# Side-chain swaps in a nanobody against a Leucobacter chlorite dismutase family protein

The target is a chlorite dismutase family protein from Leucobacter. The site spans an arginine-rich helical stretch, neighboring strands and nearby loops.

Target sequence: MSDPAFDLAPVSAAPEAQVEPDGPELLFSLFATFRVSSSHPVVLDGRDVPGIVRELEDVARELDDEGVVLRGWYDVSGVRSDADLLVWLQGIAPEDLQWSLRQLRRTALLAPLIRTWGALGIVVDDAGSVVEASTDPLVDTAPRQWLSITTATAHPGTVRAVSGDVTVQVAAAHGVGDADWIVTHEADELAWIVNHLRDAGDGSARLGVLAGRLVDPAEIIEVLQ

Starting nanobody: QVQLQESGGGLVQAGGSLRLSCAASGSISSTWDLTWYRQAPGKQREWVATMTSGGRTEYASSVEGRFTLSRDNAKNTVYLQMNSLKPEDTAVYYCNLDELEEDYWGQGTQVTVSS

The two are predicted to dock like this:
Amino acid sequence: MSDPAFDLAPVSAAPEAQVEPDGPELLFSLFATFRVSSSHPVVLDGRDVPGIVRELEDVARELDDEGVVLRGWYDVSGVRSDADLLVWLQGIAPEDLQWSLRQLRRTALLAPLIRTWGALGIVVDDAGSVVEASTDPLVDTAPRQWLSITTATAHPGTVRAVSGDVTVQVAAAHGVGDADWIVTHEADELAWIVNHLRDAGDGSARLGVLAGRLVDPAEIIEVLQ
Amino acid sequence: QVQLQESGGGLVQAGGSLRLSCAASGSISSTWDLTWYRQAPGKQREWVATMTSGGRTEYASSVEGRFTLSRDNAKNTVYLQMNSLKPEDTAVYYCNLDELEEDYWGQGTQVTVSS
């Protein structure tokens, strides 16, 4: 019997499910964007396209079995020049989110893409305290049709909102990447997010913004063409 | 600001060996994965092998036991030793350095395995 990887774990999967965790379970969000490579475009000639999409879906299911929620795929093409597709992952261990992104990138659909941006943060409440993953109301909600992500170097002043026309999540990312804050807005209509942000009237210290429309895995092929 | 340079590709007979190099220059964060991908003409890019900054390695089943990753920290270089090469290993091999906020790609190096 040969072990192809002599390392302790070719898989850095989440630990076996623990029945009695010590301390609060934190909630992390990871975002990554991808663009089509001009030198290595997605080539599906002679390939099993439904099988390629199914591979991606199977990986997402595997991640879920390991405690990592793939909240959504988003079409961000045309909003920024450096991105076509975005994925949003959530979980209680940041190393599991990194592992999850690696598993997704090993699929036939994503392997030819260039990852152009990423962010990782800890979800917080309005007081800036970390939320408990097991009790956070947004964990159990379905993703909405539209997502907007804002990154900033100063606290955005944005109030977390777990219900209503626009849901808002705030994550702290100090020392993780270039941004200190990551704010997501979700809604069934893009106009609701636009109006919400206009009414708030605060865009100070913003590093970047992108918006995307929720798509299912089968739609990803059209986004990448 | 990281730049990657692959080298070591070439033409080899089936059963032969090659060693690919991926040399990195620039400022590299403390947390990263270095991954080799390959792409044959008319096919999607596929994952081959990954090494973390801590030295953990993982291999695709198609190359397991034949390919080995190693590194030389003094040269900021990761090597892919490819043994028992088969015609189906023919591809352009790319190295990728994946950091949290973005990744970097090399230009690729051609490996051709003749039967």
């Amino acid at each position: 019997m040969s072990d192809p990887a002599f390392d302790l774990a070719p898989v850095s999967a989440a630990p076996e499910a623990q029945v009695e965790p010590d301390g609060p379970e934190l909630l992390f969000s990871l975002f990554a964007t991808f663009r089509v490579s001009s030198s290595h475009p997605v080539v599906l000639d002679g390939r099993d396209v439904p099988g390629i999409v199914r591979e991606l879906e199977d990986v997402a299911r595997e991640l879920d079995d390991e405690g990592v929620v793939l909240r959504g795929w988003y079409d961000v093409s045309g909003v920024r020049s450096d991105a076509d597709l975005l994925v949003w992952l959530q979980g209680i261990a940041p190393e599991d989110l990194q592992w999850s992104l690696r598993q997704l990138r090993r699929t036939a659909l994503l392997a030819p893409l260039i990852r152009t941006w990423g962010a990782l943060g800890i979800v917080v409440d309005d007081a800036g305290s970390v939320v408990e993953a097991s009790t956070d109301p947004l964990v159990d909600t379905a993703p909405r049709q539209w997502l907007s992500i804002t990154t900033a170097t100063a606290h955005p002043g944005t109030v977390r909102a777990v219900s209503g026309d626009v849901t808002v999540q705030v994550a702290a990312a100090h020392g993780v990447g270039d941004a200190d804050w990551i704010v997501t807005h979700e809604a069934d209509e893009l106009a609701w997010i636009v109006n919400h942000l206009r009414d708030a009237g605060d865009g100070s210290a913003r590093l970047g913004v992108l918006a995307g429309r929720l798509v299912d895995p089968a739609e990803i092929i059209e986004v990448l063409q | 600001q990281v730049q990657l340079q692959e080298s070591g590709g070439g033409l080899v007979q089936a059963g032969g060996s090659l060693r690919l190099s991926c040399a990195a220059s620039g400022s590299i964060s403390s947390t990263w994965d270095l991954t080799w991908y390959r792409q044959a003409p008319g096919k999607q890019r596929e994952w081959v092998a990954t090494m973390t900054s801590g030295g953990r390695t993982e291999y695709a089943s198609s190359v397991e036991g034949r390919f080995t990753l190693s590194r030389d920290n003094a040269k900021n270089t990761v090597y892919l030793q490819m043994n028992s090469l088969k015609p189906e290993d023919t591809a352009v091999y790319y190295c990728n350095l994946d950091e949290l906020e973005e990744d970097y790609w090399g230009q690729g190096t051609q490996v051709t395995v003749s039967s």

Every structure and effect described here is computed, and none rests on a binding measurement. Residues are numbered sequentially along each chain, not by an antibody scheme. Each mutant is made from the incumbent, the best design so far, and compared with it.

## T31N+D33N

What happens when two CDR1 residues become asparagine? The result is a predicted loss. Binder T31 only grazes target Q98, but binder D33 forms a salt bridge with target R102. Removing that charge is a plausible cause, although the swaps come together and the mutant cannot be placed reliably.

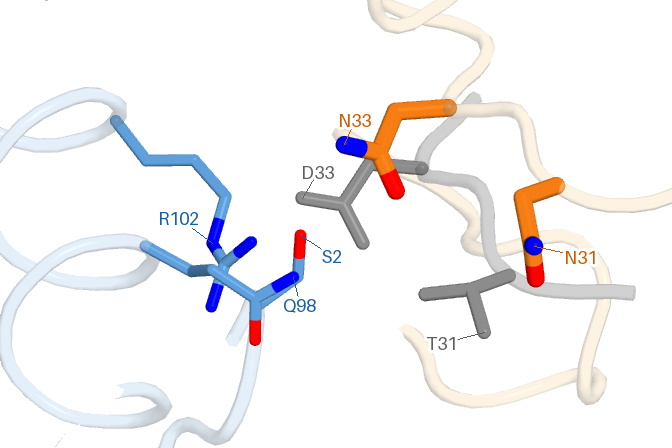
T31N+D33N is shown near target S2, Q98 and R102, with old side chains gray, new ones orange and target residues blue. Throughout, dashed lines are the polar contacts of just the one model drawn; the text follows the consensus of the predictions, so the two can differ.

## N96M

How does methionine fare at the base of CDR3? It is computed to be unfavorable. Binder N96 lightly brushes target R105, and the mutant has no dependable pose, so contacts leave the loss unexplained.

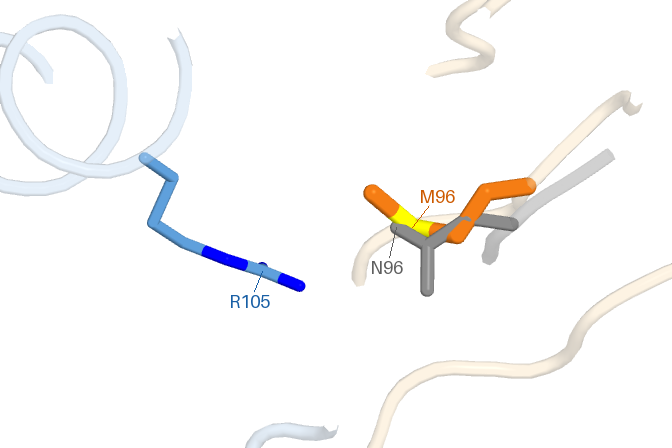
N96M is shown with target R105.

## E101D

Does it matter if an acid in CDR3 is shortened by one carbon? Yes, it brings a predicted loss. Binder E101 makes a backbone hydrogen bond with target G118, rests against target G177 and D178, and bonds to the latter's backbone despite their like charges. Aspartate may keep the repulsion while losing the reach, but its pose is uncertain.

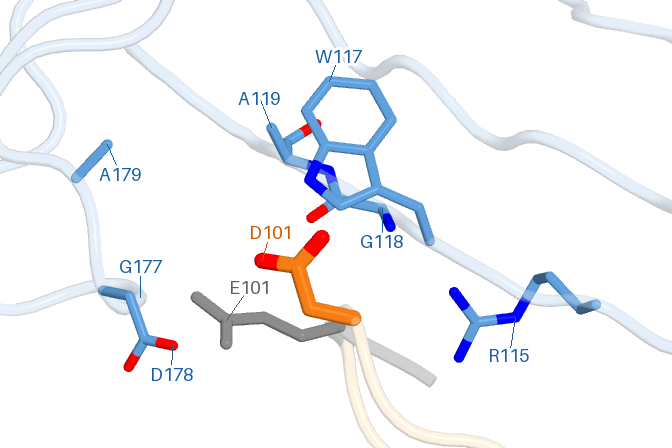
E101D is laid onto the earlier pose, beside target R115, G118, G177 and D178.

## G54R

What comes of replacing a CDR2 glycine with arginine? A large predicted gain makes this mutant the incumbent. Neither residue holds a steady target contact at this stage, so direct contacts do not explain the effect.

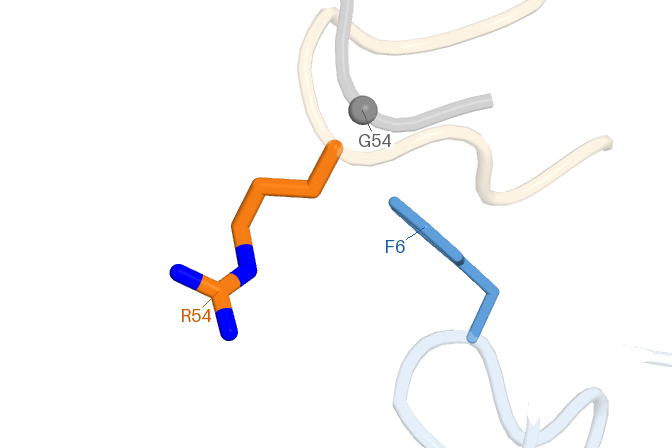
G54R is shown with target F6.

## E99S+E101V

What if CDR3 gives up two glutamates? The pair is computed to be favorable and is carried forward. Binder S99 keeps the backbone hydrogen bond to target R115. At binder position 101, hydrogen bonds to target W117, G118 and D178 give way to valine packing against target G118, A119 and V176.

The pose shifts, and binder Q39 and Q44 gain hydrogen bonds to target H40 and V43 as some other framework contacts lapse. Relief from repulsion near target D178 may contribute, though neither swap is tested alone.

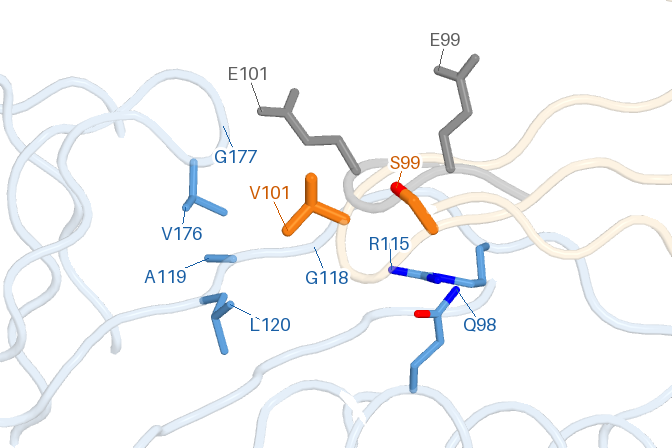
E99S+E101V is shown with target R115, G118, A119 and V176.

## T31I+R56K+S99V

How does one swap in each CDR play out? Together they give a predicted gain, and all three enter the incumbent. Binder T31 had a backbone hydrogen bond to target Q98, whereas I31 lies against target P94, E95 and Q98. Binder position 56 has no steady contact either way, and V99 loses the bond to target R115.

Elsewhere, binder E58 gains a salt bridge to target R102 and binder D98 bonds to target Q98, while binder T50 releases target R106. Isoleucine's broader packing is a possible explanation, but its share is not isolated.

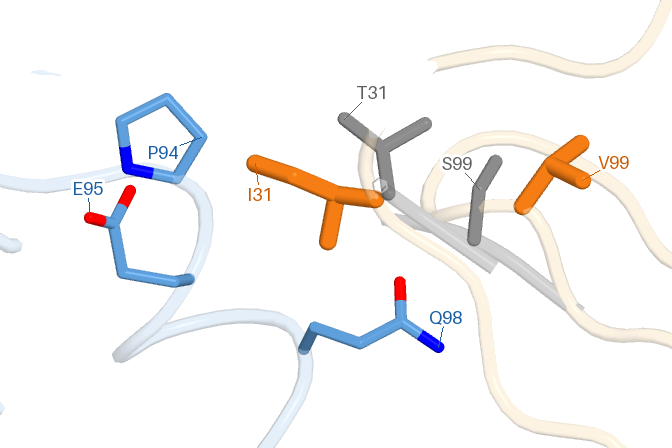
T31I and S99V are shown near target P94, E95 and Q98, with the old binder laid onto the new pose.

## I28N+D33Y

What follows from putting asparagine and tyrosine into CDR1? The predicted loss is large. Binder Y33 still lies against target R102 but cannot form the salt bridge, and N28 loses a faint contact with target A5. The pose moves, taking binder I31 off target E95 and Q98. Aromatic bulk seems a poor substitute for charge, though I28N may share the blame.

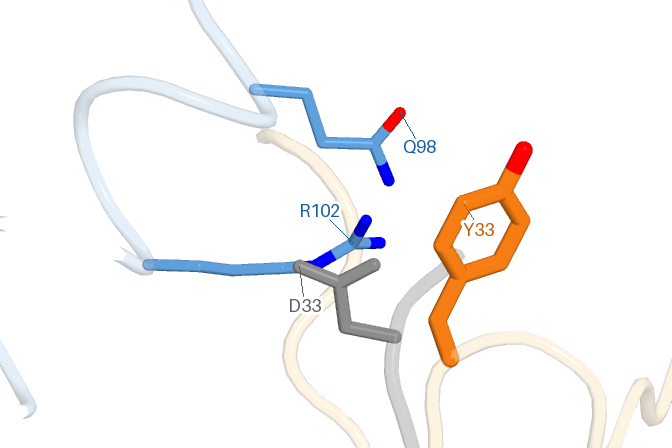
D33Y is shown with target Q98 and R102.

## V99S

What does returning binder position 99 to serine do? It yields a predicted gain and is kept. Valine only skims target Q98, while serine restores the backbone hydrogen bond to target R115. Binder V101 loses its own bond to that arginine but regains packing with target G118. Since serine bonds through its backbone, its advantage may lie in letting the loop settle without a branched side chain.

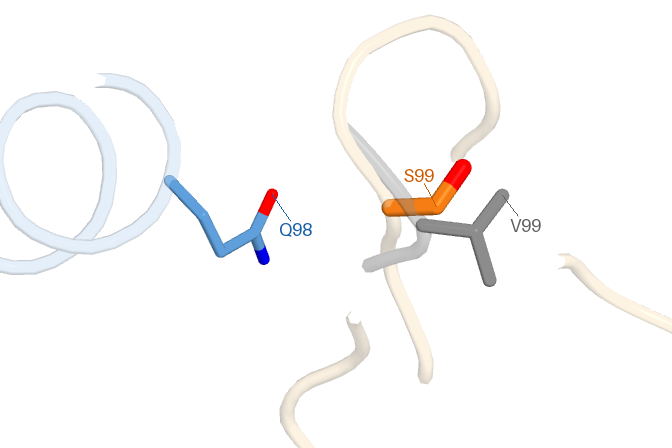
V99S is shown with target Q98.

## S29P+S99V

How does valine at 99 do alongside a CDR1 proline? The combination is computed to be unfavorable. Binder position 29 has no steady contact before or after, and V99 again gives up the bond to target R115. In the shifted pose, binder I31 leaves target P94, and binder A24 and N76 leave target F6. The preceding mutant suggests that valine could account for the loss, leaving proline's role open.

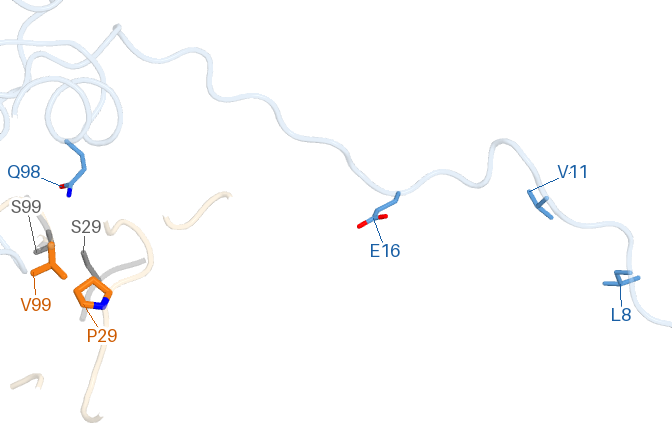
S29P+S99V is shown with target L8, V11, E16 and Q98.

## S29Y

And tyrosine alone at binder position 29? This swap is a predicted loss. Neither serine nor tyrosine steadily touches the target, so the contacts offer no reason.

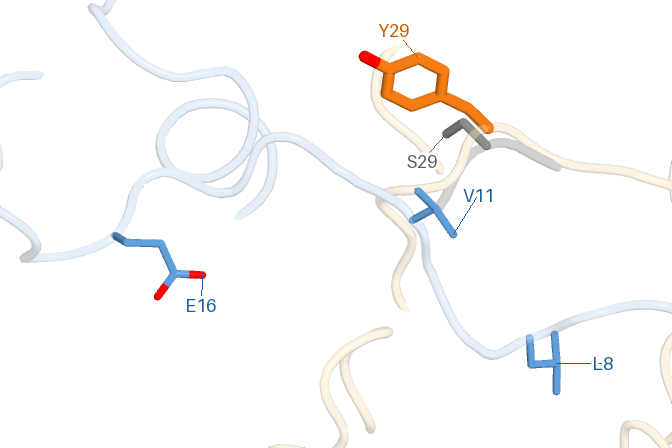
S29Y is shown with target L8, V11 and E16.

## I28N+D33N

What if binder positions 28 and 33 both carry asparagine? The mutant is computed to be strongly unfavorable. Binder I28's packing with target L8 disappears. N33 merely grazes target Q98 and R102, where aspartate made a hydrogen bond and a salt bridge, and the pose shifts. Asparagine is close to aspartate in shape, which points to charge, although D33 is never swapped alone.

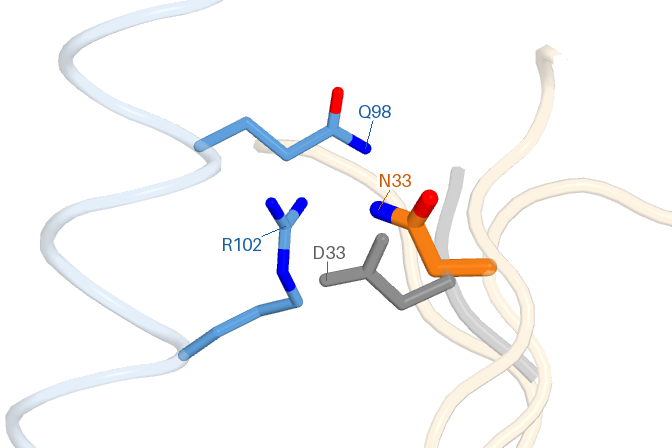
D33N is shown with target Q98 and R102.

## S99N+L100F+D103E

How does CDR3 respond to three larger side chains? It suffers a large predicted loss. In the incumbent, binder S99 bonds to target R115, binder L100 nestles among target L30, P94, L97 and Q98, and binder D103 forms a salt bridge with target R105. Crowding is conceivable, but there is no trustworthy mutant pose to show it.

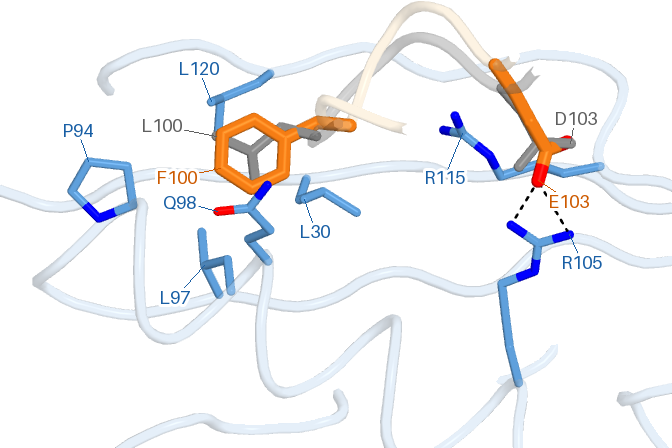
L100F and D103E are shown with target L30, P94, L97, R105 and R115.

## L100F

What does the phenylalanine do by itself? It too causes a large predicted loss. The ring reaches target L120 but loses contact with target L97 and the backbone hydrogen bond to target Q98, while binder V101 comes off target L120. This largely hydrophobic pocket appears to suit leucine's shape better than a broad, flat ring.

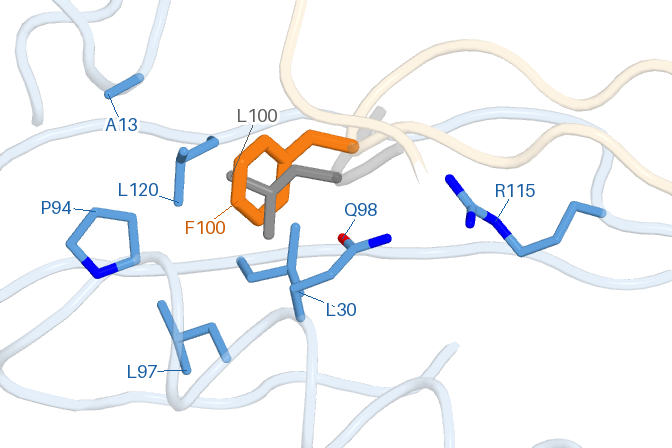
L100F is shown with target L30, P94, L97, Q98 and L120.

## S30A

Does removing a CDR1 hydroxyl make a difference? The swap is computed to be about neutral, and the incumbent stays. Only a glancing contact between binder S30 and target V11 is lost.

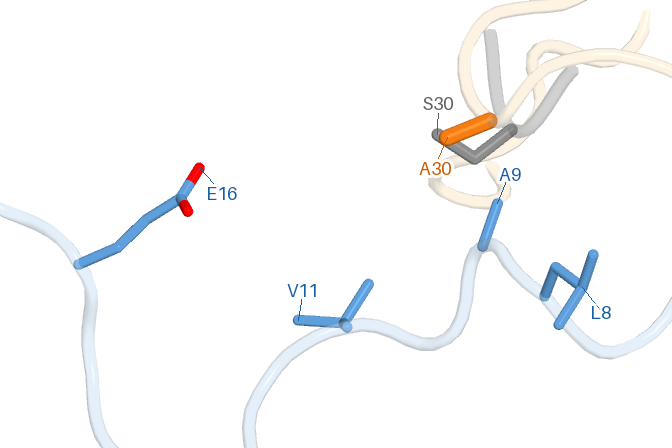
S30A is shown with target L8, A9, V11 and E16.

## S30G+D98S

What results from trimming side chains in both CDR1 and CDR3? There is a predicted gain, and both swaps are adopted. Binder G30 has no steady contact. Binder S98 retains the backbone hydrogen bond to target Q98 but loses aspartate's side-chain bond to it and the salt bridge with target R105.

Meanwhile, binder Y37 gains packing with target A111 and binder Q39 bonds to the backbone of target S39. Better framework seating may outweigh the lost bonds, but neither swap can take sole credit.

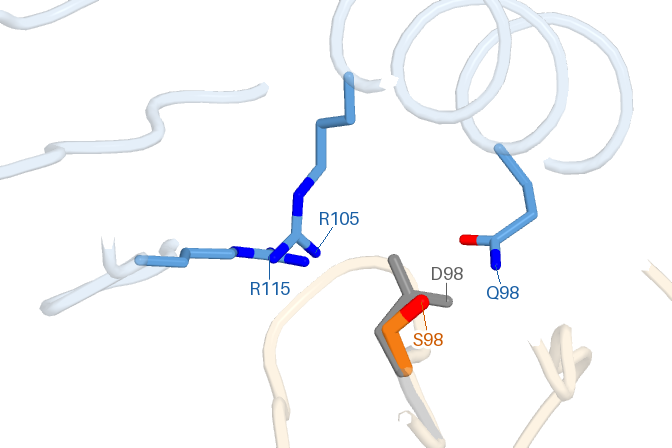
D98S is shown with target Q98, R105 and R115.

## G30E+E58D

What about adding an acid to CDR1 and shortening one in CDR2? Little change is predicted, so neither is kept. Binder E30 picks up contact with target P10, and binder D58 preserves the salt bridge with target R106, suggesting that either acid can serve there.

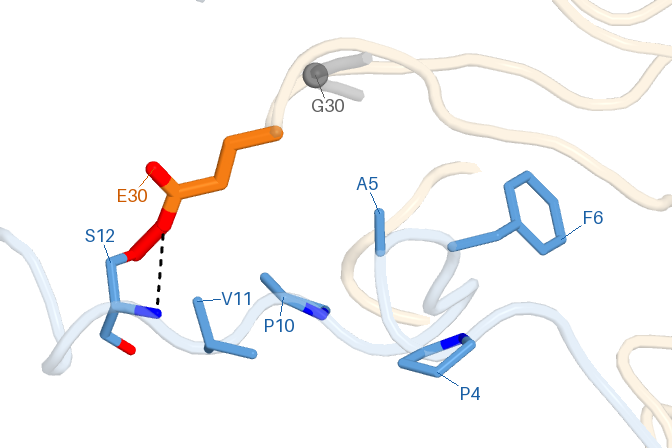
G30E is shown with target P10, V11 and S12.

## R54Y+D103M

What happens when two charged residues become tyrosine and methionine? The change is computed to be strongly unfavorable. By now binder R54 forms a salt bridge with target E95, as binder D103 does with target R105. Neither replacement can pair charges, which may explain the loss, but the mutant's pose is unreliable and the two effects cannot be separated.

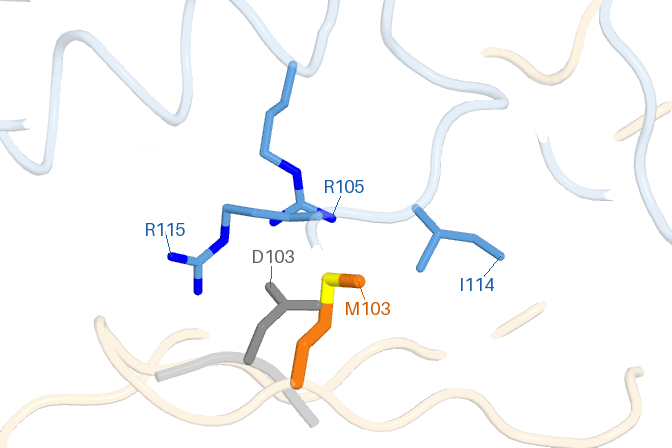
D103M is shown with target R105, I114 and R115.

## S30G+T31I+G54R+R56K+D98S+E99S+E101V

The best design carries these swaps, with a confidently modelled interface and a large predicted gain over the start.

Final sequence: QVQLQESGGGLVQAGGSLRLSCAASGSISGIWDLTWYRQAPGKQREWVATMTSRGKTEYASSVEGRFTLSRDNAKNTVYLQMNSLKPEDTAVYYCNLSSLVEDYWGQGTQVTVSS

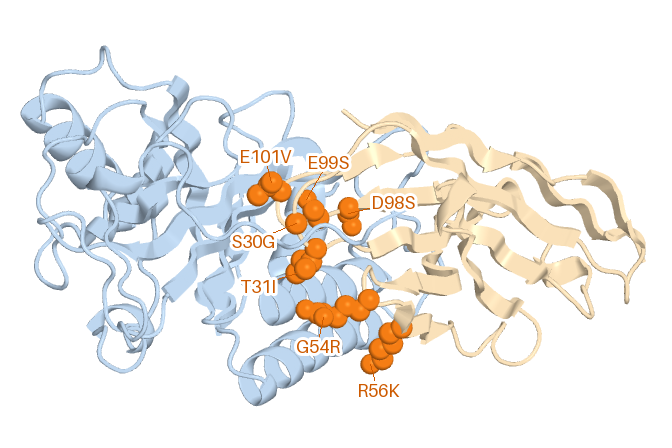
The final complex is shown with the target pale blue, the binder pale orange and side chains that differ from the start as orange spheres.

The predictions favor a binder that matches the charges of the helical stretch: D33, D103 and an acid at 58 face target R102, R105 and R106 respectively, while binder R54 faces target E95. They also favor aliphatic packing, with binder I31 against target P94, E95 and Q98, binder L100 beside target L30 and L97, and binder V101 along target G118 to L120. Serines at binder 98 and 99 accompany backbone bonds to target Q98 and R115. Framework Y37, Q39, Q44, R45, W47 and Y94, never swapped, extend the interface around target H40, R106 and P112.

The predictions disfavor phenylalanine at binder 100, valine at 99, aspartate at 101, methionine at 96 and tyrosine at 29, as well as combinations that replace D33 or D103.